Reading a nanobody interface on creatinine amidohydrolase, one mutation at a time

The target is creatinine amidohydrolase from Actinomycetes, an enzyme that converts creatinine to creatine; the sequence shown may be one domain of it. The binder is a nanobody, a single antibody domain that makes most of its contacts through three loops, CDR1 to CDR3. Everything here, structures and outcomes alike, is computed by a prediction model, and no experiment has checked it.

Target sequence: MPTDLASATSPGLPAGATVLVPVGSIEQHGPHLPLDTDTVIATAVATEAARLLALRDHDVVVAPALAYGSSGEHQDFAGTSSIGTDVLHQVVVELTRSMRTWAARVVLVNAHGGNLTALRGAVRQLTDEGHDVAWVACATEDVDLHAGRTETSLMLHLAPWHVRLDRAEPGNTGTLAELLPAMIAGGVKAVSPNGVLGDPTGASAEEGAVVLASMVGDVVAAVDRSA
Starting nanobody: QVQLVESGGGLVQAGGSLRLSCAASGLTFDDYLNGWFRQAPGKEREFVAAILWSGTAYYADSVKGRFTISRDNSKNTQYLQMNSLKPEDTAVYYCAAFGISEFRYKKNFGYWGQGTQVTVSS

Structure prediction before any mutation:
């Protein structure tokens, strides 16, 4: 049984723990998915990975998520709440330094592509300082880029109460290659008025469970390889 | 602190080639999206090419098939190989390093070089 950091008492923590830190965002996810979709996914992936790692005799602890990330490409949509890359970088550095005074290792479990610059920079800095730290992606295959079938399926599995399927509509189904120049110039709204990059049609909780298991397996494998 | 320095610009005849280089100090290119933009006199700055962390490259339609972006992480340098140059490619070329999430609310998103002039004569 993995320890939930927020609800643990200080003496109740395992010595030399590996801490999994979910990293998400508060950002638009089209008309049908909640603003915290990435945070829900990262938390679910980290929690299930910790459960499996505990079965393999790892001492693992799941931290509260970093719920605000770097989301400026979505800034033209109401609700998007970005702390930017520089601030996220510093948050990760200081949080990890603090955890490392008692934890053996910190692994950041990231569900949002906009966080990558901050995570790569922060982990490089921390590794250069001698910390055992890594980040792992909740990888999505080449189905769609944002708020499409894969994320909708995950949320139907994880938090069906918060999915507004009656509002789901296709967005821009172009490839990243086709969309990137316009997105660099004008963000997501420049290429998708409804904020969706993909098509949620055919999403299901059953598909969500399969995708979740795959993401969890990748995190478990990444932690085992480093252990 | 952060400094991006372009080199390799100049005068070339139509049909010719140039290779632009951009060396970075104060940041690591591998942490950012890397790209090239250009600005002709009296026109707005326009996208030319970008390269992702994965090494996947993207190009404006006007340069696709003629220009190639690449990166050498060991030298912290990105390159733009420009072949089959046309007079309409004449512009100041800027290298950039940026995070996708910094658009829209920052005065100057990302880091930019000072620019290098490319002039293509007929």
């Amino acid at each position: 049984m993995p320890t939930d950091l927020a609800s643990a008492t200080s003496p109740g923590l395992p010595a030399g723990a590996t801490v999994l830190v979910p990293v998400g965002s508060i950002e638009q996810h089209g008309p049908h998915l909640p603003l915290d979709t990435d945070t829900v996914i990262a938390t679910a992936v980290a929690t299930e990975a910790a459960r499996l790692l505990a079965l393999r005799d790892h001492d693992v602890v799941v931290a509260p998520a970093l719920a605000y990330g770097s989301s400026g490409e979505h800034q033209d949509f109401a609700g998007t709440s970005s702390i930017g890359t520089d601030v996220l970088h510093q948050v990760v550095v200081e949080l990890t330094r603090s955890m490392r005074t008692w934890a053996a290792r910190v692994v950041l479990v990231n569900a949002h592509g906009g966080n990558l610059t901050a995570l790569r920079g922060a982990v490089r800095q921390l590794t250069d300082e001698g910390h055992d730290v890594a980040w792992v992606a909740c990888a999505t295959e080449d189905v769609d880029l944002h708020a499409g079938r894969t994320e909708t399926s995950l949320m139907l599995h994880l938090a069906p109460w918060h999915v507004r399927l009656d509002r789901a509509e296709p967005g821009n189904t172009g490839t990243l290659a086709e969309l990137l120049p316009a997105m660099i110039a004008g963000g997501v709204k420049a290429v998708s008025p409804n904020g969706v990059l993909g098509d949620p049609t055919g999403a299901s909780a059953e598909e969500g469970a399969v995708v979740l298991a795959s993401m969890v397996g990748d995190v478990v494998a990444a932690v085992d390889r480093s252990a | 602190q952060v400094q991006l320095v372009e080199s390799g610009g100049g005068l070339v005849q139509a049909g010719g080639s140039l290779r632009l280089s951009c060396a970075a100090s104060g940041l690591t290119f591998d942490d950012y999206l890397n790209g090239w933009f250009r600005q002709a006199p009296g026109k707005e700055r326009e996208f030319v090419a970008a390269i992702l962390w994965s090494g996947t490259a993207y190009y404006a339609d006007s340069v696709k098939g003629r220009f190639t972006i690449s990166r050498d992480n060991s030298k912290n340098t990105q390159y733009l190989q420009m072949n089959s140059l046309k007079p309409e490619d004449t512009a100041v070329y800027y290298c950039a390093a940026f995070g996708i999430s910094e658009f829209r609310y920052k005065k100057n998103f990302g880091y930019w070089g000072q620019g290098t002039q490319v002039t293509v004569s007929s």

Residue numbers simply count along each chain. The target site has three parts. One helix offers T117 and the positively charged R120 and R124. A second offers a greasy patch of L176, L180, M183 and I184. Between them run polar loops, including S70 to Q75, with T85 and D86 close by. In the starting model, CDR1 faces the arginines, CDR2 reaches across both helices, and CDR3 fills the middle. Each mutant below changes the working design, meaning the best one so far.

1. Q: S101 sits in CDR3, where it hydrogen-bonds to the target's S70 and T85, pairs backbone to backbone with G72, and lies against S70, S71 and G114. What does S101L do?
A: It is a poorer predicted binder, so S101 stays. The model finds no placement it trusts for this mutant, which leaves no new contacts to read. A likely reason is that leucine is larger than serine and cannot hydrogen-bond through its side chain.

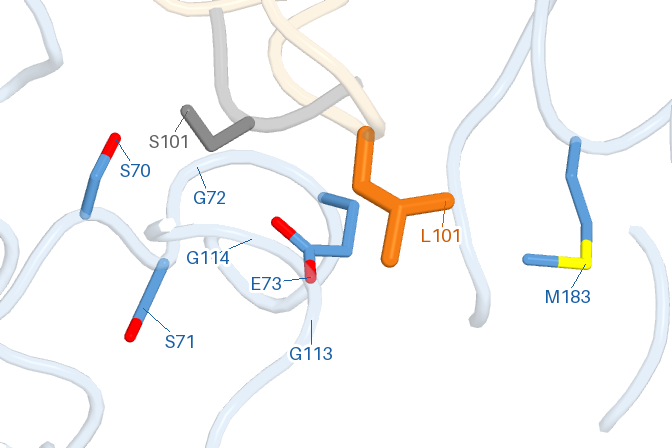
Close-up of S101L laid onto the earlier design's pose, with the old side chain gray, the new one orange and target residues S70, S71, G72, E73, G113, G114 and M183 blue. Each close-up shows one of several predicted models, with close polar atoms joined by dashes; only those that persist from model to model count as bonds in the text.

2. Q: T28, in CDR1, rests against the target's R124. T28D puts a negative charge beside that positive one. How does the mutant fare?
A: Computed binding goes down, and T28 is kept. Opposite charges should attract, so the result is not what simple charge matching suggests. With no reliable pose for the mutant, the contacts offer no explanation.

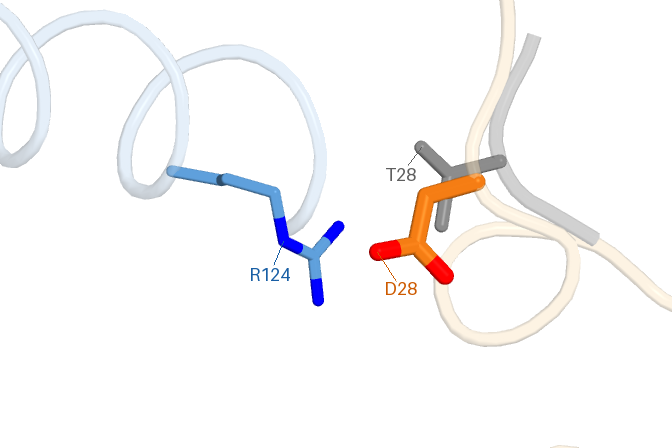
Close-up of T28D beside the target's R124.

3. Q: G99, in CDR3, makes only marginal contact with the target's T117. G99Q adds a long polar side chain. Does the extra reach matter?
A: Predicted binding is essentially unchanged, and the working design keeps G99. Q99 does hydrogen-bond to T117 and lie against it. Perhaps holding a long, flexible side chain in place costs about as much as the new contact returns.

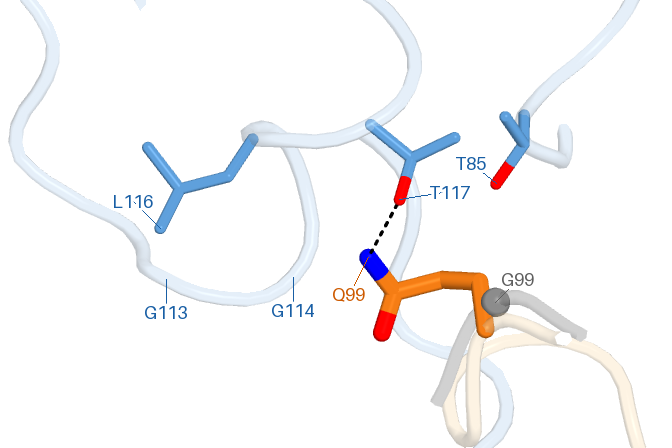
Close-up of G99Q with target residues T85, G113, G114, L116 and T117.

4. Q: Back to S101, with its hydrogen bonds to the target's S70 and T85 and its backbone pairing with G72. S101Y brings in a large aromatic ring that still carries a hydroxyl. What happens?
A: The modelled interface deteriorates, and S101 remains. Once more the pose is too uncertain to show new contacts. Since tyrosine can still hydrogen-bond, its size looks the likelier problem, which would fit the leucine mutant too.

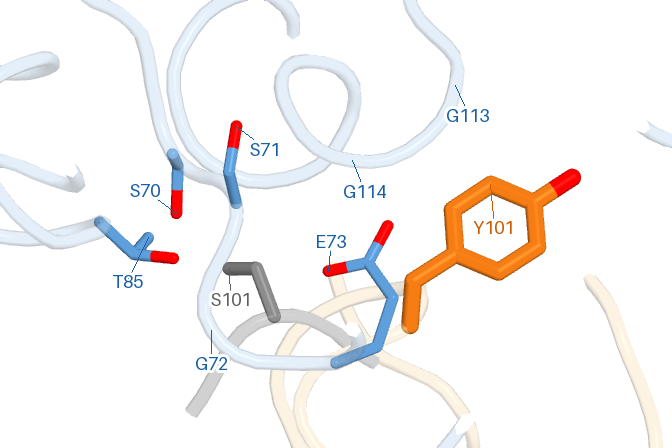
Close-up of S101Y laid onto the earlier design's pose, with target residues S70, S71, G72, E73, T85, G113 and G114.

5. Q: D31, in CDR1, forms a salt bridge with the target's R124, lies against R120 and G121, and hydrogen-bonds to T117 through its own backbone. D31R reverses its charge. What is the effect?
A: The mutation is predicted to diminish binding by a large margin, so D31 stays. No dependable pose emerges. The likely reason is charge: an arginine here would face R120 and R124, swapping attraction for repulsion.

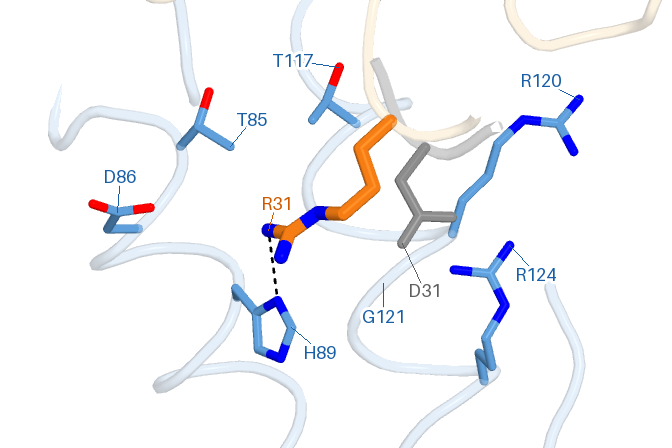
Close-up of D31R with target residues T85, D86, H89, T117, R120, G121 and R124.

6. Q: L52, in CDR2, just grazes the target's L176 and L180. L52V trims it to a slightly smaller greasy side chain. Is the difference felt?
A: Hardly: computed binding holds level, and L52 is retained. V52 still grazes L180 but no longer reaches L176. A small change in a side chain that contributes little contact would be expected to count for little.

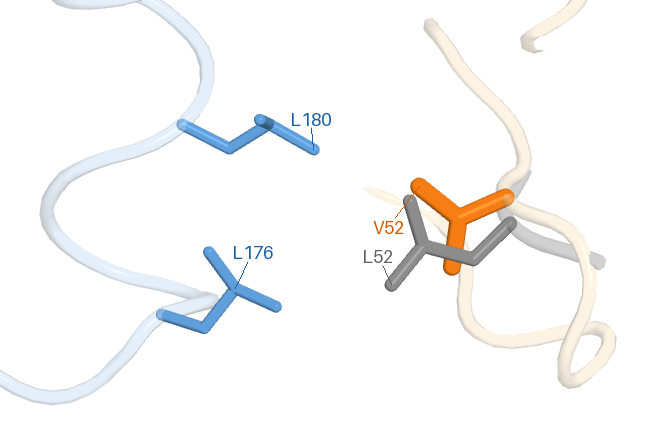
Close-up of L52V with target residues L176 and L180.

7. Q: S101 again, still hydrogen-bonded to the target's S70 and T85 and paired with G72 through its backbone. S101G removes the side chain altogether. What does the interface do without it?
A: The mutant is a better predicted binder, and G101 is carried forward. Its backbone still pairs with G72 and now hydrogen-bonds to S70, while the bond to T85 is gone. Elsewhere, the binder's F103 gains contact with L180. Together with the leucine and tyrosine mutants, this suggests that the spot favors a very small residue.

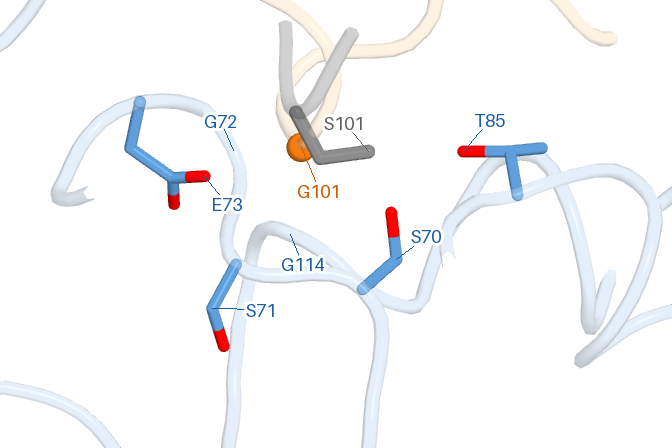
Close-up of S101G with target residues S70, S71, G72, E73, T85 and G114.

8. Q: F103, in CDR3, lies against the target's L180, M183 and I184 as well as E73, with which it also pairs backbone to backbone. F103Y keeps the ring and adds a hydroxyl. Is that tolerated?
A: Not well: a loss is predicted, and F103 stays. Y103 still touches E73, M183 and I184, but its contact with L180 and its backbone pairing are gone. A new D31 salt bridge with R120 and a backbone pairing between G101 and E73 do not make up for it. The added polar group probably sits poorly in greasy surroundings.

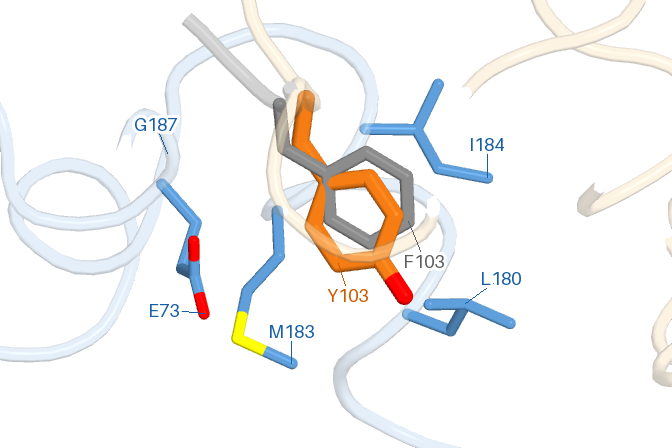
Close-up of F103Y with target residues E73, L180, M183, I184 and G187.

9. Q: L33, in CDR1, nestles against the target's L180. L33Q replaces a greasy side chain with a polar one. Can the site accept it?
A: The mutant is a poorer predicted binder, and L33 is kept. Q33 has no lasting contact with the target. Some neighbors compensate, with D31 touching G121, L52 touching L180 and F109 touching I184, yet the modelled interface is still worse. Glutamine is probably too polar to replace leucine beside L180.

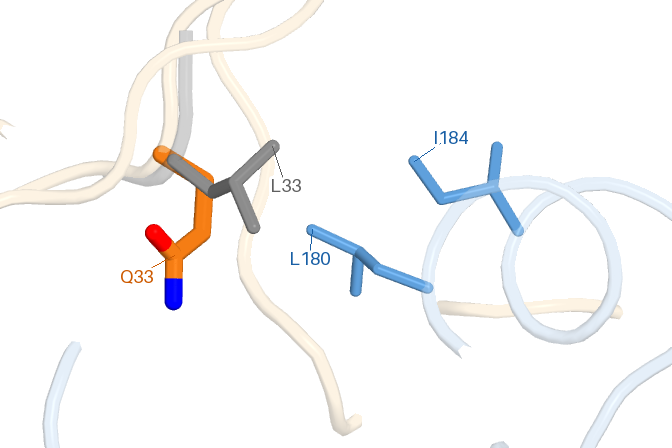
Close-up of L33Q with target residues L180 and I184.

10. Q: L52V returns, this time on the working design that carries G101. L52 again only brushes the target's L176 and L180. Does the new background change the answer?
A: The prediction is a draw, as before, and L52 stays. V52 brushes L180 alone. The likely reason also holds: both side chains are greasy, similar in size and at the margin of the contact.

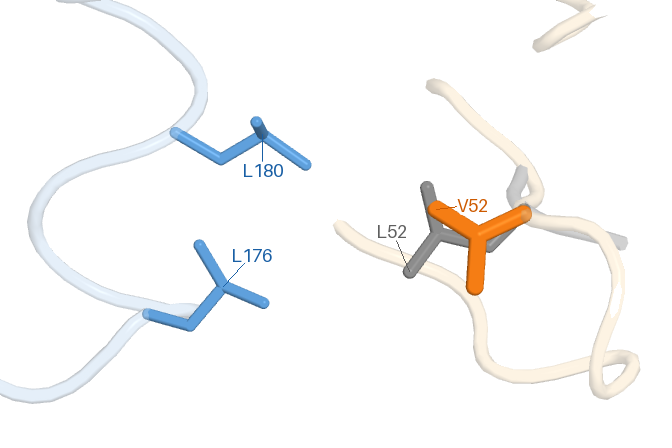
Close-up of L52V in the G101 background, with target residues L176 and L180.

11. Q: G99 still makes only marginal contact with the target's T117. G99S adds a short polar side chain where glutamine was tried earlier. What does the smaller group do?
A: The modelled interface improves, and S99 joins the working design. S99 hydrogen-bonds to T85 and lies against both T85 and T117. A compact hydroxyl seems to suit this polar spot, though glutamine was tested before G101 was in place, so the two are not a strict comparison.

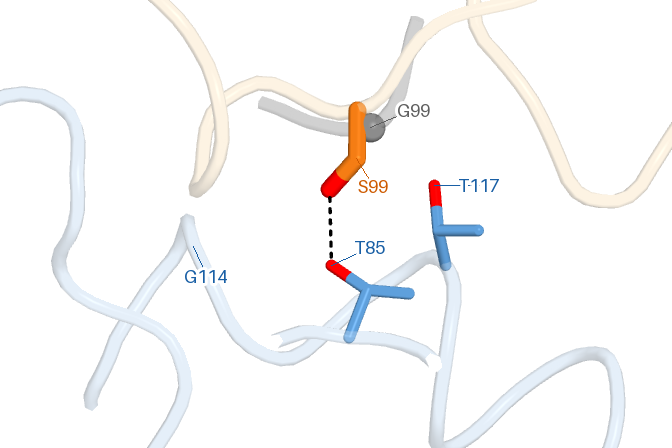
Close-up of G99S with target residues T85, G114 and T117.

12. Q: E102, in CDR3, lightly touches the target's E73 and T85. The negatively charged D86 is also nearby, so E102L removes a possible source of repulsion. Does that help?
A: No, computed binding goes down, and E102 remains. L102 makes only light contact with S70, G72 and T85, while I100 loses its contact with G114. These differences are too slight to explain the result with any confidence.

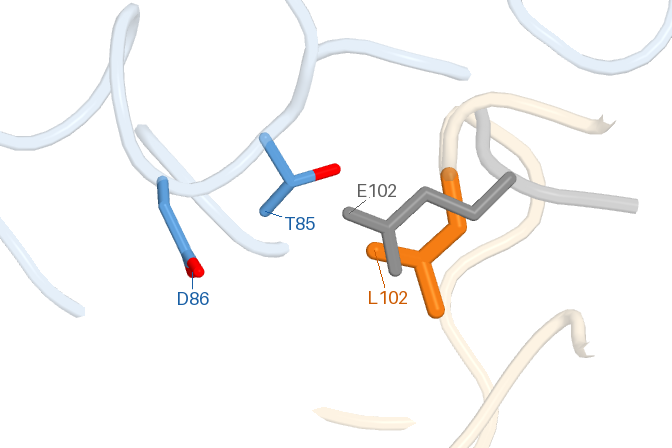
Close-up of E102L with target residues T85 and D86.

13. Q: R104, in CDR3, forms a salt bridge with the target's D76. R104G gives up both the charge and the side chain. What becomes of the interface?
A: The mutation is predicted to boost binding, and G104 is carried forward. Its backbone now pairs with that of I184. Nearby, the side chain of E102 hydrogen-bonds to the backbone of T85, and Y105 settles against G72 and Q75. Losing the bulky arginine may let this stretch of CDR3 fit more closely, which would outweigh the lost salt bridge.

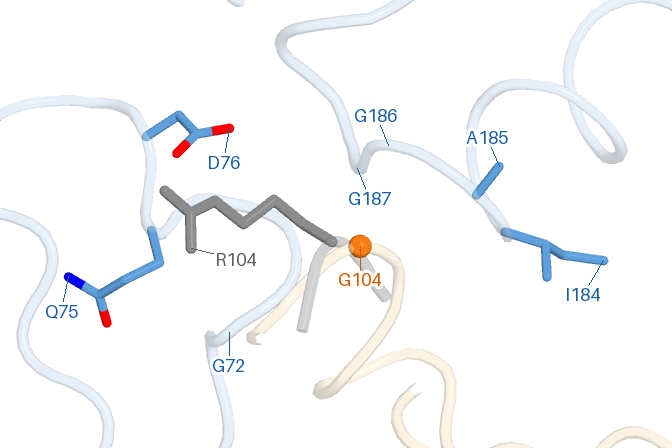
Close-up of R104G with target residues G72, Q75, D76, I184, A185, G186 and G187.

14. Q: Y32, in CDR1, lays its aromatic ring against the target's T117. Y32G strips that ring away. How much was it contributing?
A: A great deal, by this model: the predicted loss is large, and Y32 stays. G32 scarcely meets T117, and I100 loses its contact with G113. The simplest reading is that the ring supplies contact surface that glycine cannot.

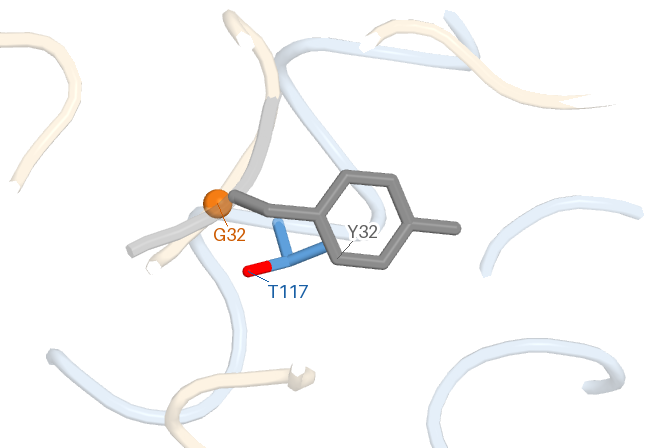
Close-up of Y32G beside the target's T117.

The overall best is therefore the working design carrying S101G, G99S and R104G, a far better predicted binder than the start.

Final nanobody: QVQLVESGGGLVQAGGSLRLSCAASGLTFDDYLNGWFRQAPGKEREFVAAILWSGTAYYADSVKGRFTISRDNSKNTQYLQMNSLKPEDTAVYYCAAFSIGEFGYKKNFGYWGQGTQVTVSS

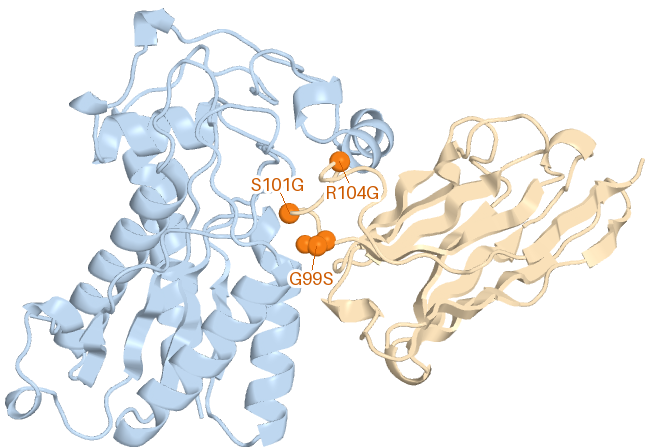
The whole final complex, with the target pale blue, the binder pale orange and the side chains that differ from the start shown as orange spheres.

What does this target want from a binder? Beside R120 and R124, the predictions favor a negative charge at position 31 and strongly disfavor a positive one. D30 also forms a salt bridge with R120, though it was never varied. More negative charge is not automatically better, as T28D shows. Position 32 wants its aromatic ring against T117.

Around L180, M183 and I184, the site favors greasy side chains: leucine at 33 and phenylalanine at 103, where even one added hydroxyl is predicted to cost binding. Position 52 accepts leucine or valine equally. W53 and Y58 make broad contacts in the model but remain untested.

Through the middle of CDR3, small is the theme. Glycine is favored at 101 and 104, where the backbone does the bonding, and serine at 99, near T85 and T117. Glutamate is preferred over leucine at 102, for reasons the contacts leave open. The things to avoid are bulk at 101, polar replacements at 33 and 103, and a positive charge at 31.